# Designing a minibinder for the sheet edge of Hfq

A methionine sits in the middle of this binding site, on a β-strand it shares with a phenylalanine, with oily and acidic side chains nearby. The target is the RNA-binding protein Hfq from Verminephrobacter eiseniae, and the binder is a 93-residue minibinder.

Target sequence: MSNKGQLLQEPFLNTLRREHVPVSIYLVNGIKLQGQIESFDQYVVLLRNTVTQMVFKHAISTIVPGRAVHFSTAEPADANSNNG

Starting binder: PSDEEIEEYFDHAVIEASRPNKEELRSGKLVHAILKIFPPSLPPGEYVEFKILFRVEDGRVVVLEFEAKNVSESAKERIKERFKEKLERFLRN

Predicted structure:
Amino acid sequence: MSNKGQLLQEPFLNTLRREHVPVSIYLVNGIKLQGQIESFDQYVVLLRNTVTQMVFKHAISTIVPGRAVHFSTAEPADANSNNG
Amino acid sequence: PSDEEIEEYFDHAVIEASRPNKEELRSGKLVHAILKIFPPSLPPGEYVEFKILFRVEDGRVVVLEFEAKNVSESAKERIKERFKEKLERFLRN
């Protein structure tokens, strides 16, 4: 859980959701899904397109934003000490 | 893919539905969903498909229809129970 969960940290996902950023979600089996993140929790990501897809985080290899985004990481040393 | 492989890769899945965020799921409306499981014996992009009709009552998932091709009835029952458990867990968080 901690490996992919770190890459899918709430600040990253929350920024993508909040800003309606188009994303590509690549699954471990090579499948590519596209849409916008509607919501998420510890285990799943809801991806909205013409349908809503609940994607198990275990199935996710990576999430690629469709445009450049700026987000603060959950890392305390950077986010807490600097204007983020 | 065999029943055993399908069940083994349940967590390598995507559930598609027309609408729901958590609030809409909790409304109790009927939901048509497709559970797609991606066993490694299938070519990339292919999946085993389960057509599901369900609703949520008081935090419990009530499955009204659960259809699949080329999956035994016993495997379908086990997959249905895992679907219910995962969705109920998602709704609690």

Every structure and binding effect here is inferred by computation, not observed in an experiment. Each step makes swaps in the working design, the best binder so far. At the start, the binder's first strand pairs with the backbone of target T52 and M54, while its third helix lies over a patch around target V44 and L46.

## Around the paired strand

What happens to predicted binding if we go with R19A and K86A? It improves greatly, and this becomes the working design. Binder R19, in the loop after the first strand, holds a positive charge near target R48. Alanine removes that likely repulsion and makes a backbone hydrogen bond to target T52. On the third helix, A86 touches target F56 as the lysine does, and binder residues 11 to 13 gain contacts with target F56 and H58. Either swap could be responsible.

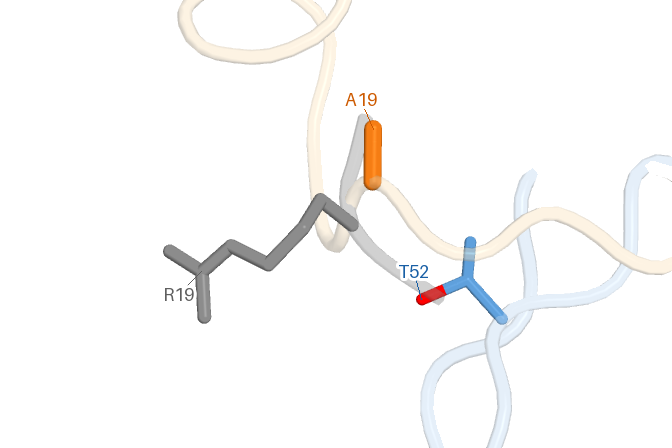
R19A beside target T52, with the old side chain gray, the new one orange and the target blue. In every panel, a dashed line is a polar contact in that particular model; a bond that most other predictions lack is treated as absent in the text.

Is the E65K and F66M variant predicted to bind worse than the working design? No, they're comparable, and neither swap is kept. Both positions lie on the binder's fourth strand and make no lasting contact with Hfq before or after.

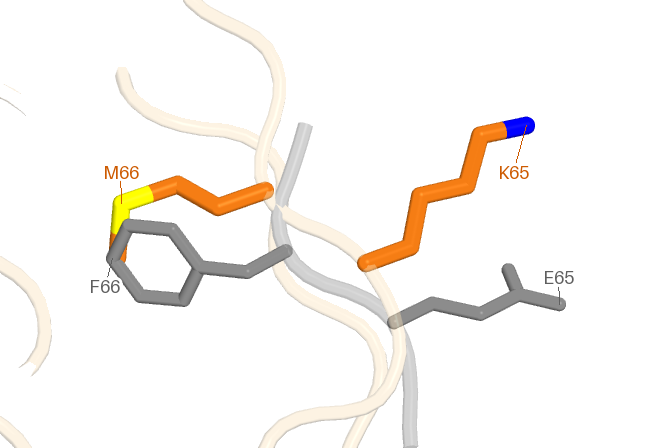
E65K and F66M, with no target residue near enough to draw.

## The loop leading into the strand

How do D11E and F66M rate in the prediction: helpful, harmful or neutral? Neutral, so the working design stands. The longer acid at binder position 11 shifts its contact from target H58 to F56, while binder A13 loses a backbone hydrogen bond to that phenylalanine. Binder position 66 stays out of the interface.

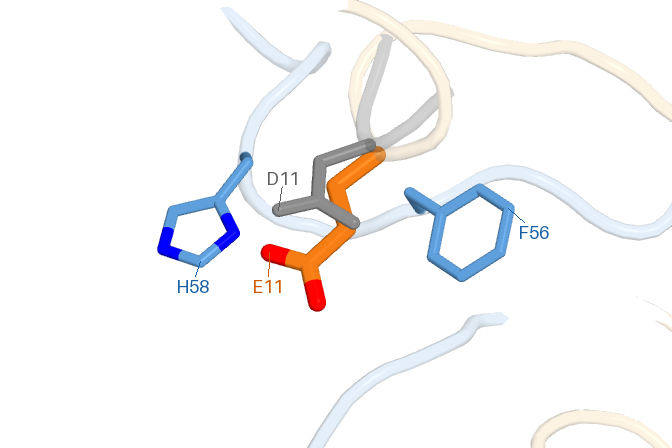
D11E with target F56 and H58.

Is the D11L and A13L variant expected to be a poorer binder? Yes, far poorer, and it is dropped. In the working design, D11 rests against target H58, and A13 sits close enough to target F56 for their backbones to hydrogen bond. The variant cannot be placed reliably on Hfq. Leucine may crowd that close approach, though the swaps cannot be separated.

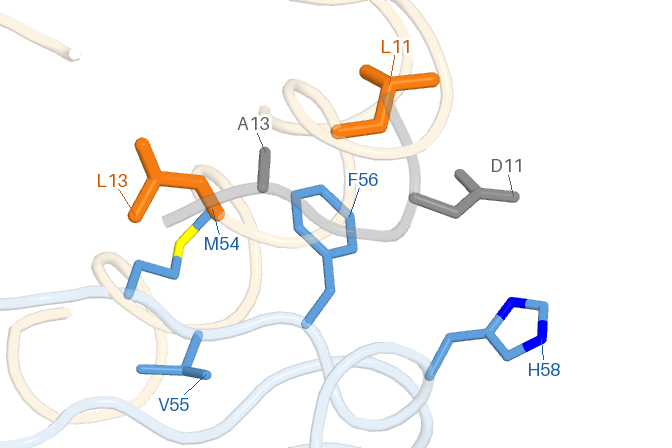
A13L and D11L laid onto the earlier design's pose, with target M54, V55, F56 and H58.

## The aromatic contacts

What do E16M and F90D do to modelled binding? It gets much weaker, so both are discarded. Binder M16 still touches target Q53 but lacks the glutamate's hydrogen bond. On the third helix, F90 covers target F40, D41, V44, L46 and M54. Aspartate keeps the M54 contact and hydrogen bonds to target S39, but it brings a negative charge to a mostly oily patch beside acidic D41, which is probably costly.

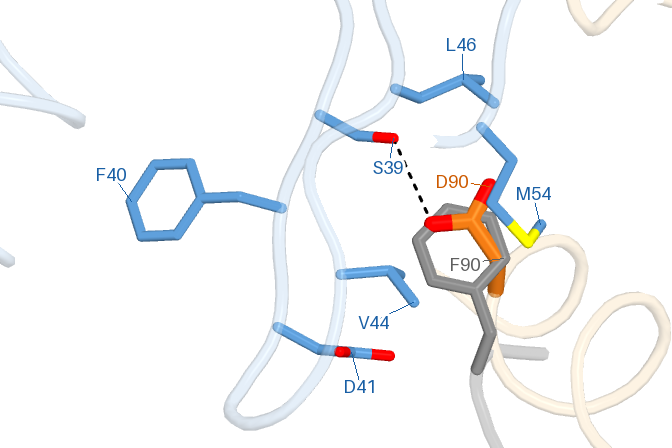
F90D among target S39, F40, D41, V44, L46 and M54.

Is the F10Y and F38A variant computed to be worse at binding? Yes, far worse, and it is set aside. These binder loop phenylalanines lean on target F56 and I31, respectively. One swap adds a polar hydroxyl and the other removes a ring, but with no dependable model of the complex, the cause stays open.

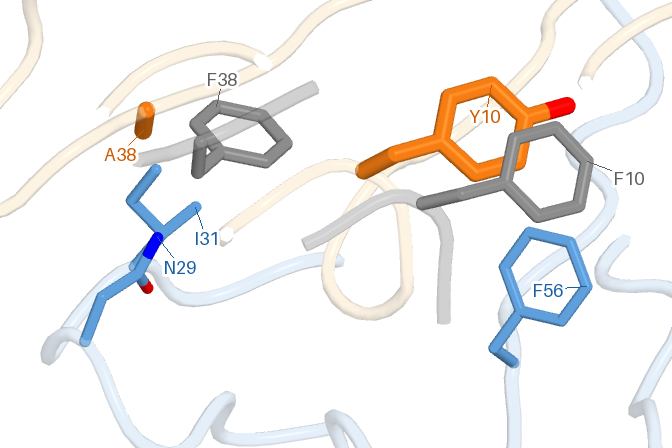
F38A and F10Y with target N29, I31 and F56.

Are R89E and F90A predicted to help, hurt or make no difference? They make little difference and are not kept. Binder position 89 gives up target Y43 and puts a like charge near target D41, while A90 reaches only target L46. New contacts along the binder's first strand may compensate. Losing the ring at 90 appears tolerable, at least in this pairing.

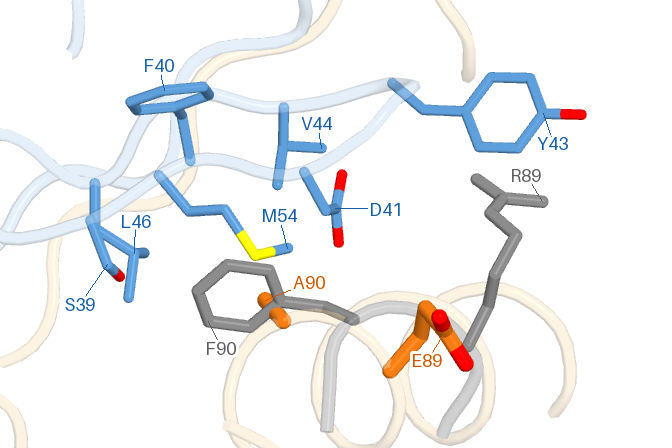
F90A and R89E with target residues including D41, Y43, L46 and M54.

## The strand and its flanks

Does the D11E and A17L variant come out as a poorer binder? No, it is predicted to be a better one, and both swaps join the working design. Binder E11 touches target F56 as well as H58. Binder L17 keeps the backbone hydrogen bond to target T52 and adds an oily contact with target M54, although neighboring E16 loses its hold on target Q53. D11E is neutral alongside F66M, which hints that the larger side chain at 17 matters, but A17L is never tested alone.

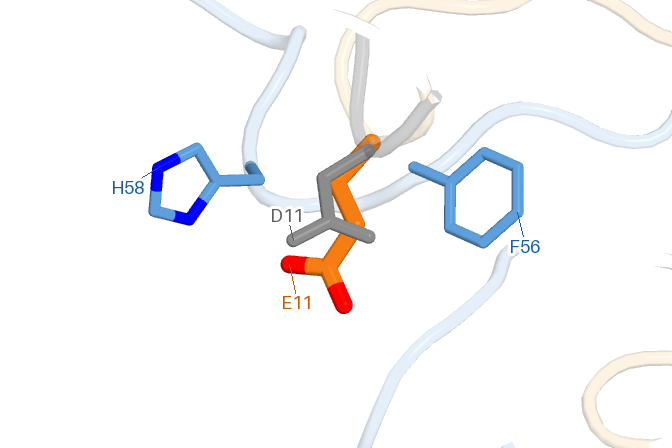
D11E beside target F56 and H58.

What happens to expected binding with K22M and R89K? It gets weaker, and the working design stays. On the binder's second helix, K22 only grazes target S39, whereas methionine meets target L46 and makes a backbone hydrogen bond to target E38. Binder K89 loses the arginine's contact with target Y43, but so does E89 in a neutral variant. The contacts don't explain this decline.

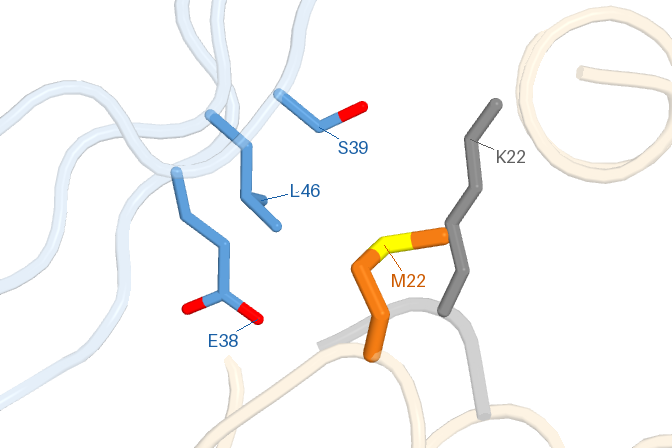
K22M with target E38, S39 and L46.

Is the I15S and R89H variant worse at binding in the model? Yes, much worse, and it is dropped. Binder I15 meets target M54 through both backbone and side chain, and binder R89 lies against target Y43. No trustworthy arrangement emerges for the variant. Small, polar serine plausibly weakens both the strand and its oily contact, though the histidine may contribute.

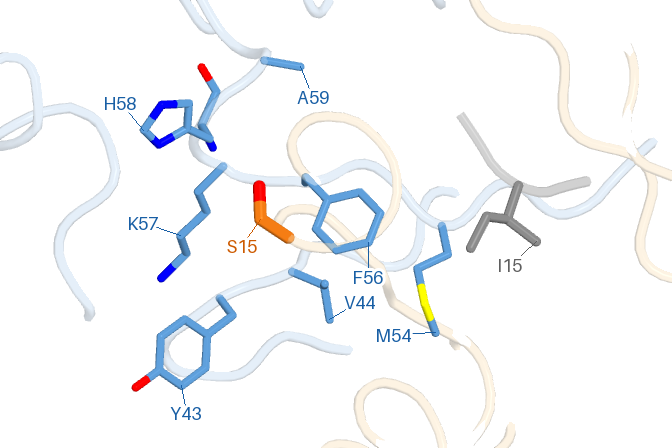
I15S laid onto the earlier design's pose, with target residues including V44, M54 and F56.

Do D3E and A13G help, hurt or leave predicted binding alone? They leave it about the same, and neither is adopted. Binder position 3, on the first helix, has no stable contact either way. Glycine at 13 skims target M54, V55 and F56 much as alanine does, suggesting the methyl group adds little.

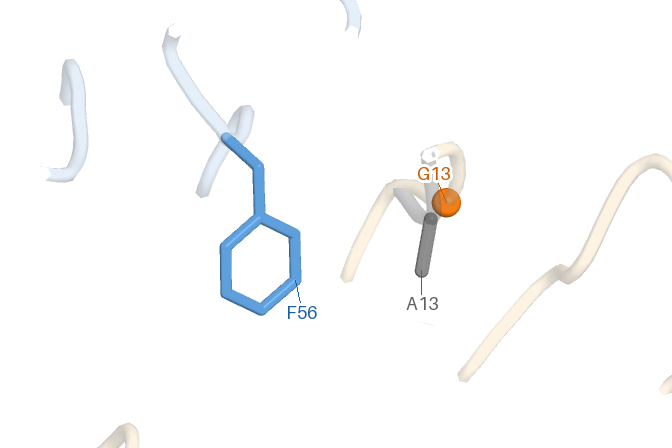
A13G beside target F56.

Is the E11D and H12N variant modelled as a poorer binder? No, an equivalent one, so the working design holds. The shorter D11 only brushes target F56 and H58, and binder N12 keeps target A59 while losing H58. These loop contacts seem to have some slack.

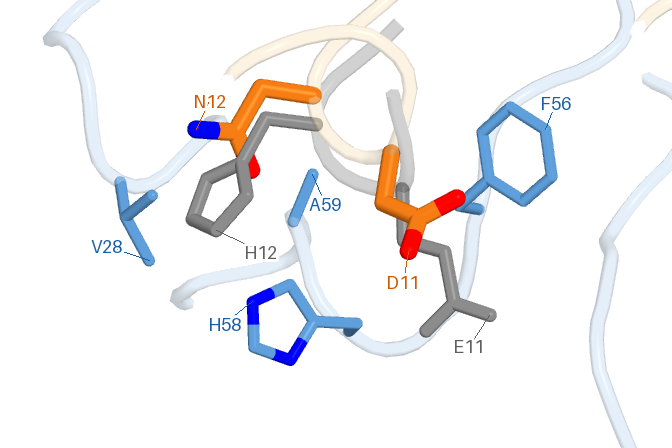
H12N and E11D with target V28, F56, H58 and A59.

## Around the target's methionine

How does computed binding respond to L87F and F90Y? It is roughly unchanged, and the swaps are left behind. Either side chain at binder position 87 touches target M54. Binder Y90 retains target V44 and M54 and hydrogen bonds to target S39, perhaps offsetting the phenylalanine's other contacts. Binder L17 also loses touch with target M54, so that contact looks dispensable here.

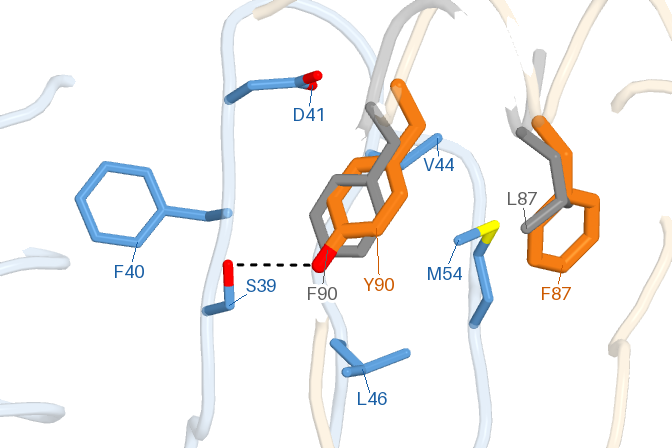
F90Y and L87F among target S39, F40, D41, V44, L46 and M54.

Is the A13L and E16L variant expected to bind worse? Yes, far worse, and it is discarded. Light contacts become closer ones, with binder L13 against target F56 and binder L16 against target V51 and Q53, but binder L87 loses target M54. Bulk at 13 may disturb how the binder sits, which would fit the other A13L variant.

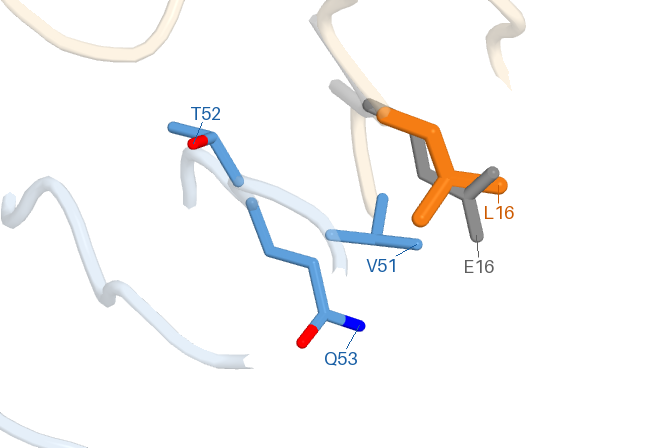
E16L with target V51, T52 and Q53.

Where do I15H and L17E fall in the prediction: helpful, harmful or neutral? Very harmful, so neither stays. Binder I15 and L17 pair with the target backbone, and both press oily side chains against target M54. The variant has no reliable bound position, plausibly because a polar ring and a charge suit that surface poorly.

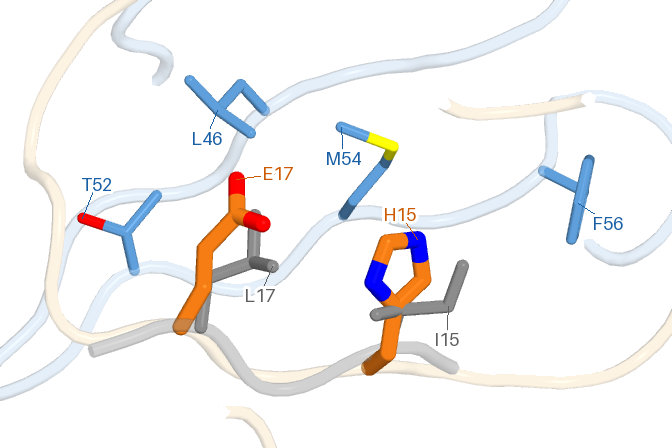
I15H and L17E with target L46, T52, M54 and F56.

## Along the strand from loop to loop

Is the E11M and A13W variant a poorer binder by prediction? Yes, and it is set aside. Binder M11 keeps the contacts with target F56 and H58, while W13, like alanine, only skims the target strand. Binder L17 loses target M54, but that also happens in a neutral variant. Bulk at 13 is again a suspect, though the contacts show no clear cause.

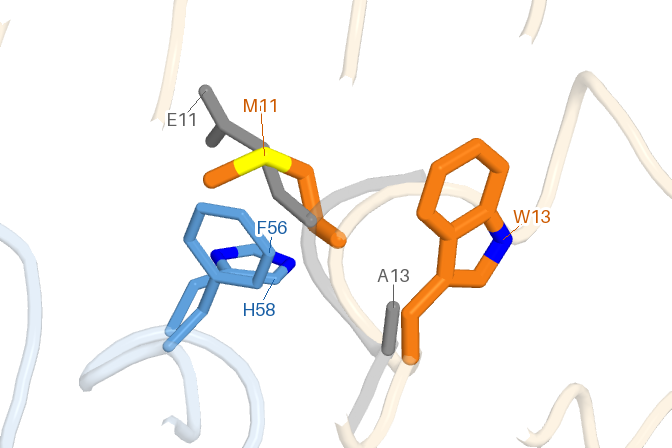
E11M and A13W with target F56 and H58.

What happens to modelled binding if we take F10L and E16N? Nothing much, and the working design remains. Binder L10 has a lighter touch on target F56 than the ring has, while N16 hydrogen bonds to target Q53, which the glutamate only grazes. A small loss and a small gain may cancel.

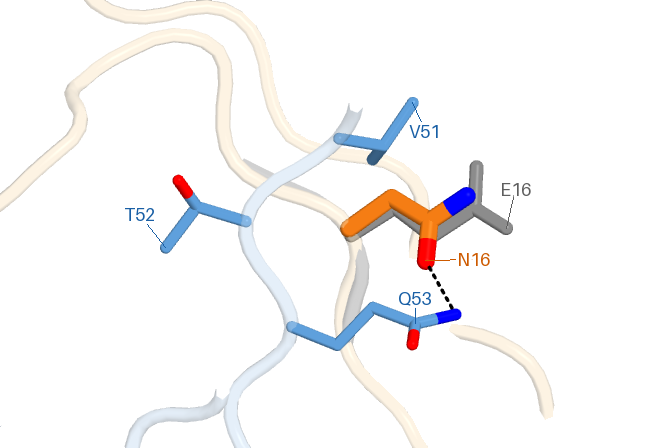
E16N with target V51, T52 and Q53.

Is the H12E and N21M variant predicted to be worse at binding? Yes, by a wide margin, and it is dropped. Binder H12 rests on target H58 and A59, and binder N21 on target E38, at opposite ends of the paired strand. The variant's placement is too uncertain to show whether the new charge or the lost amide matters more.

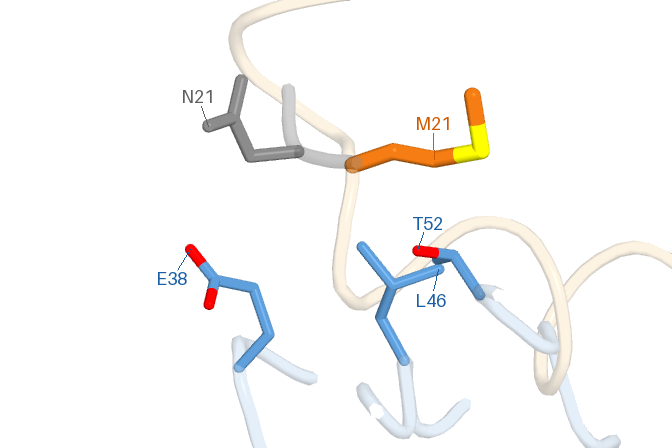
N21M laid onto the earlier design's pose, with target E38, L46 and T52.

Would E16Q and L17V help, hurt or be neutral? The prediction is neutral, and they are not kept. Binder Q16 gains a contact with target V51. Binder V17 preserves the backbone hydrogen bond to target T52 and leans on that residue instead of M54, which binder I15's side chain also leaves. With the strands still paired, some repacking seems acceptable.

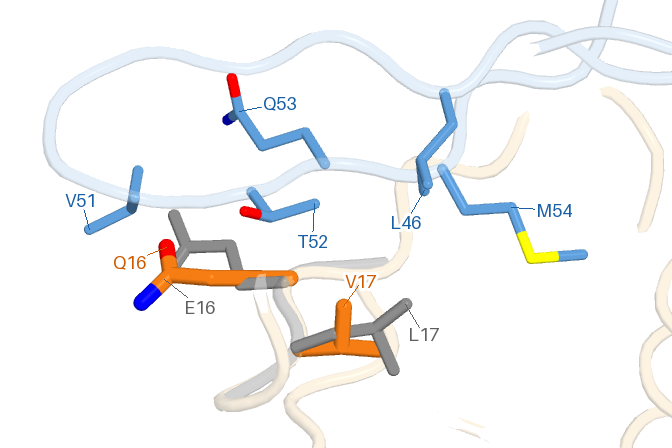
L17V and E16Q with target L46, V51, T52, Q53 and M54.

## The whole interface

The best design carries D11E, A17L, R19A and K86A. It is predicted to bind far better than the start, and its interface is modelled with confidence.

Final binder: PSDEEIEEYFEHAVIELSAPNKEELRSGKLVHAILKIFPPSLPPGEYVEFKILFRVEDGRVVVLEFEAKNVSESAKERIKERFKEALERFLRN

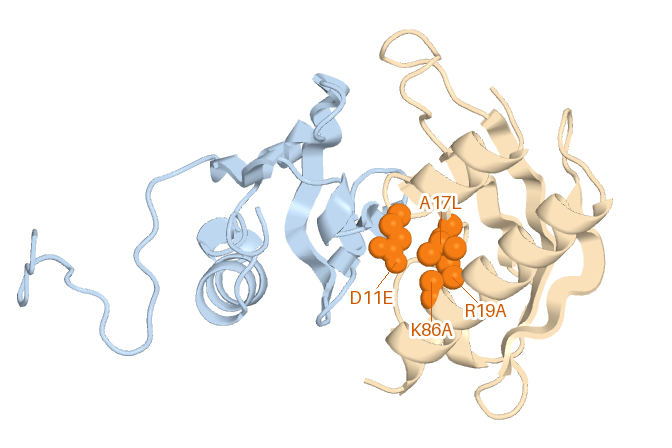
The final complex, with the target pale blue, the binder pale orange and the side chains that differ from the start as orange spheres.

The predictions favor a binder strand paired with target T52 and M54, with hydrophobic side chains at binder positions 15 and 17: isoleucine at the first, leucine or valine at the second. They also favor alanines at 19 and 86 over the original positive charges, one of which sits near target R48. Position 13 fares best when small, as alanine or glycine.

Around that core, the favored binder keeps F38 against target I31, N21 beside target E38, phenylalanine or leucine at 10, and histidine or asparagine at 12. Position 90 accepts phenylalanine, tyrosine or alanine over the target's oily patch. Because the swaps come in pairs, the warnings are inferences: avoid polar or charged side chains at 15 and 17, bulk at 13, and acids at 12 or 90.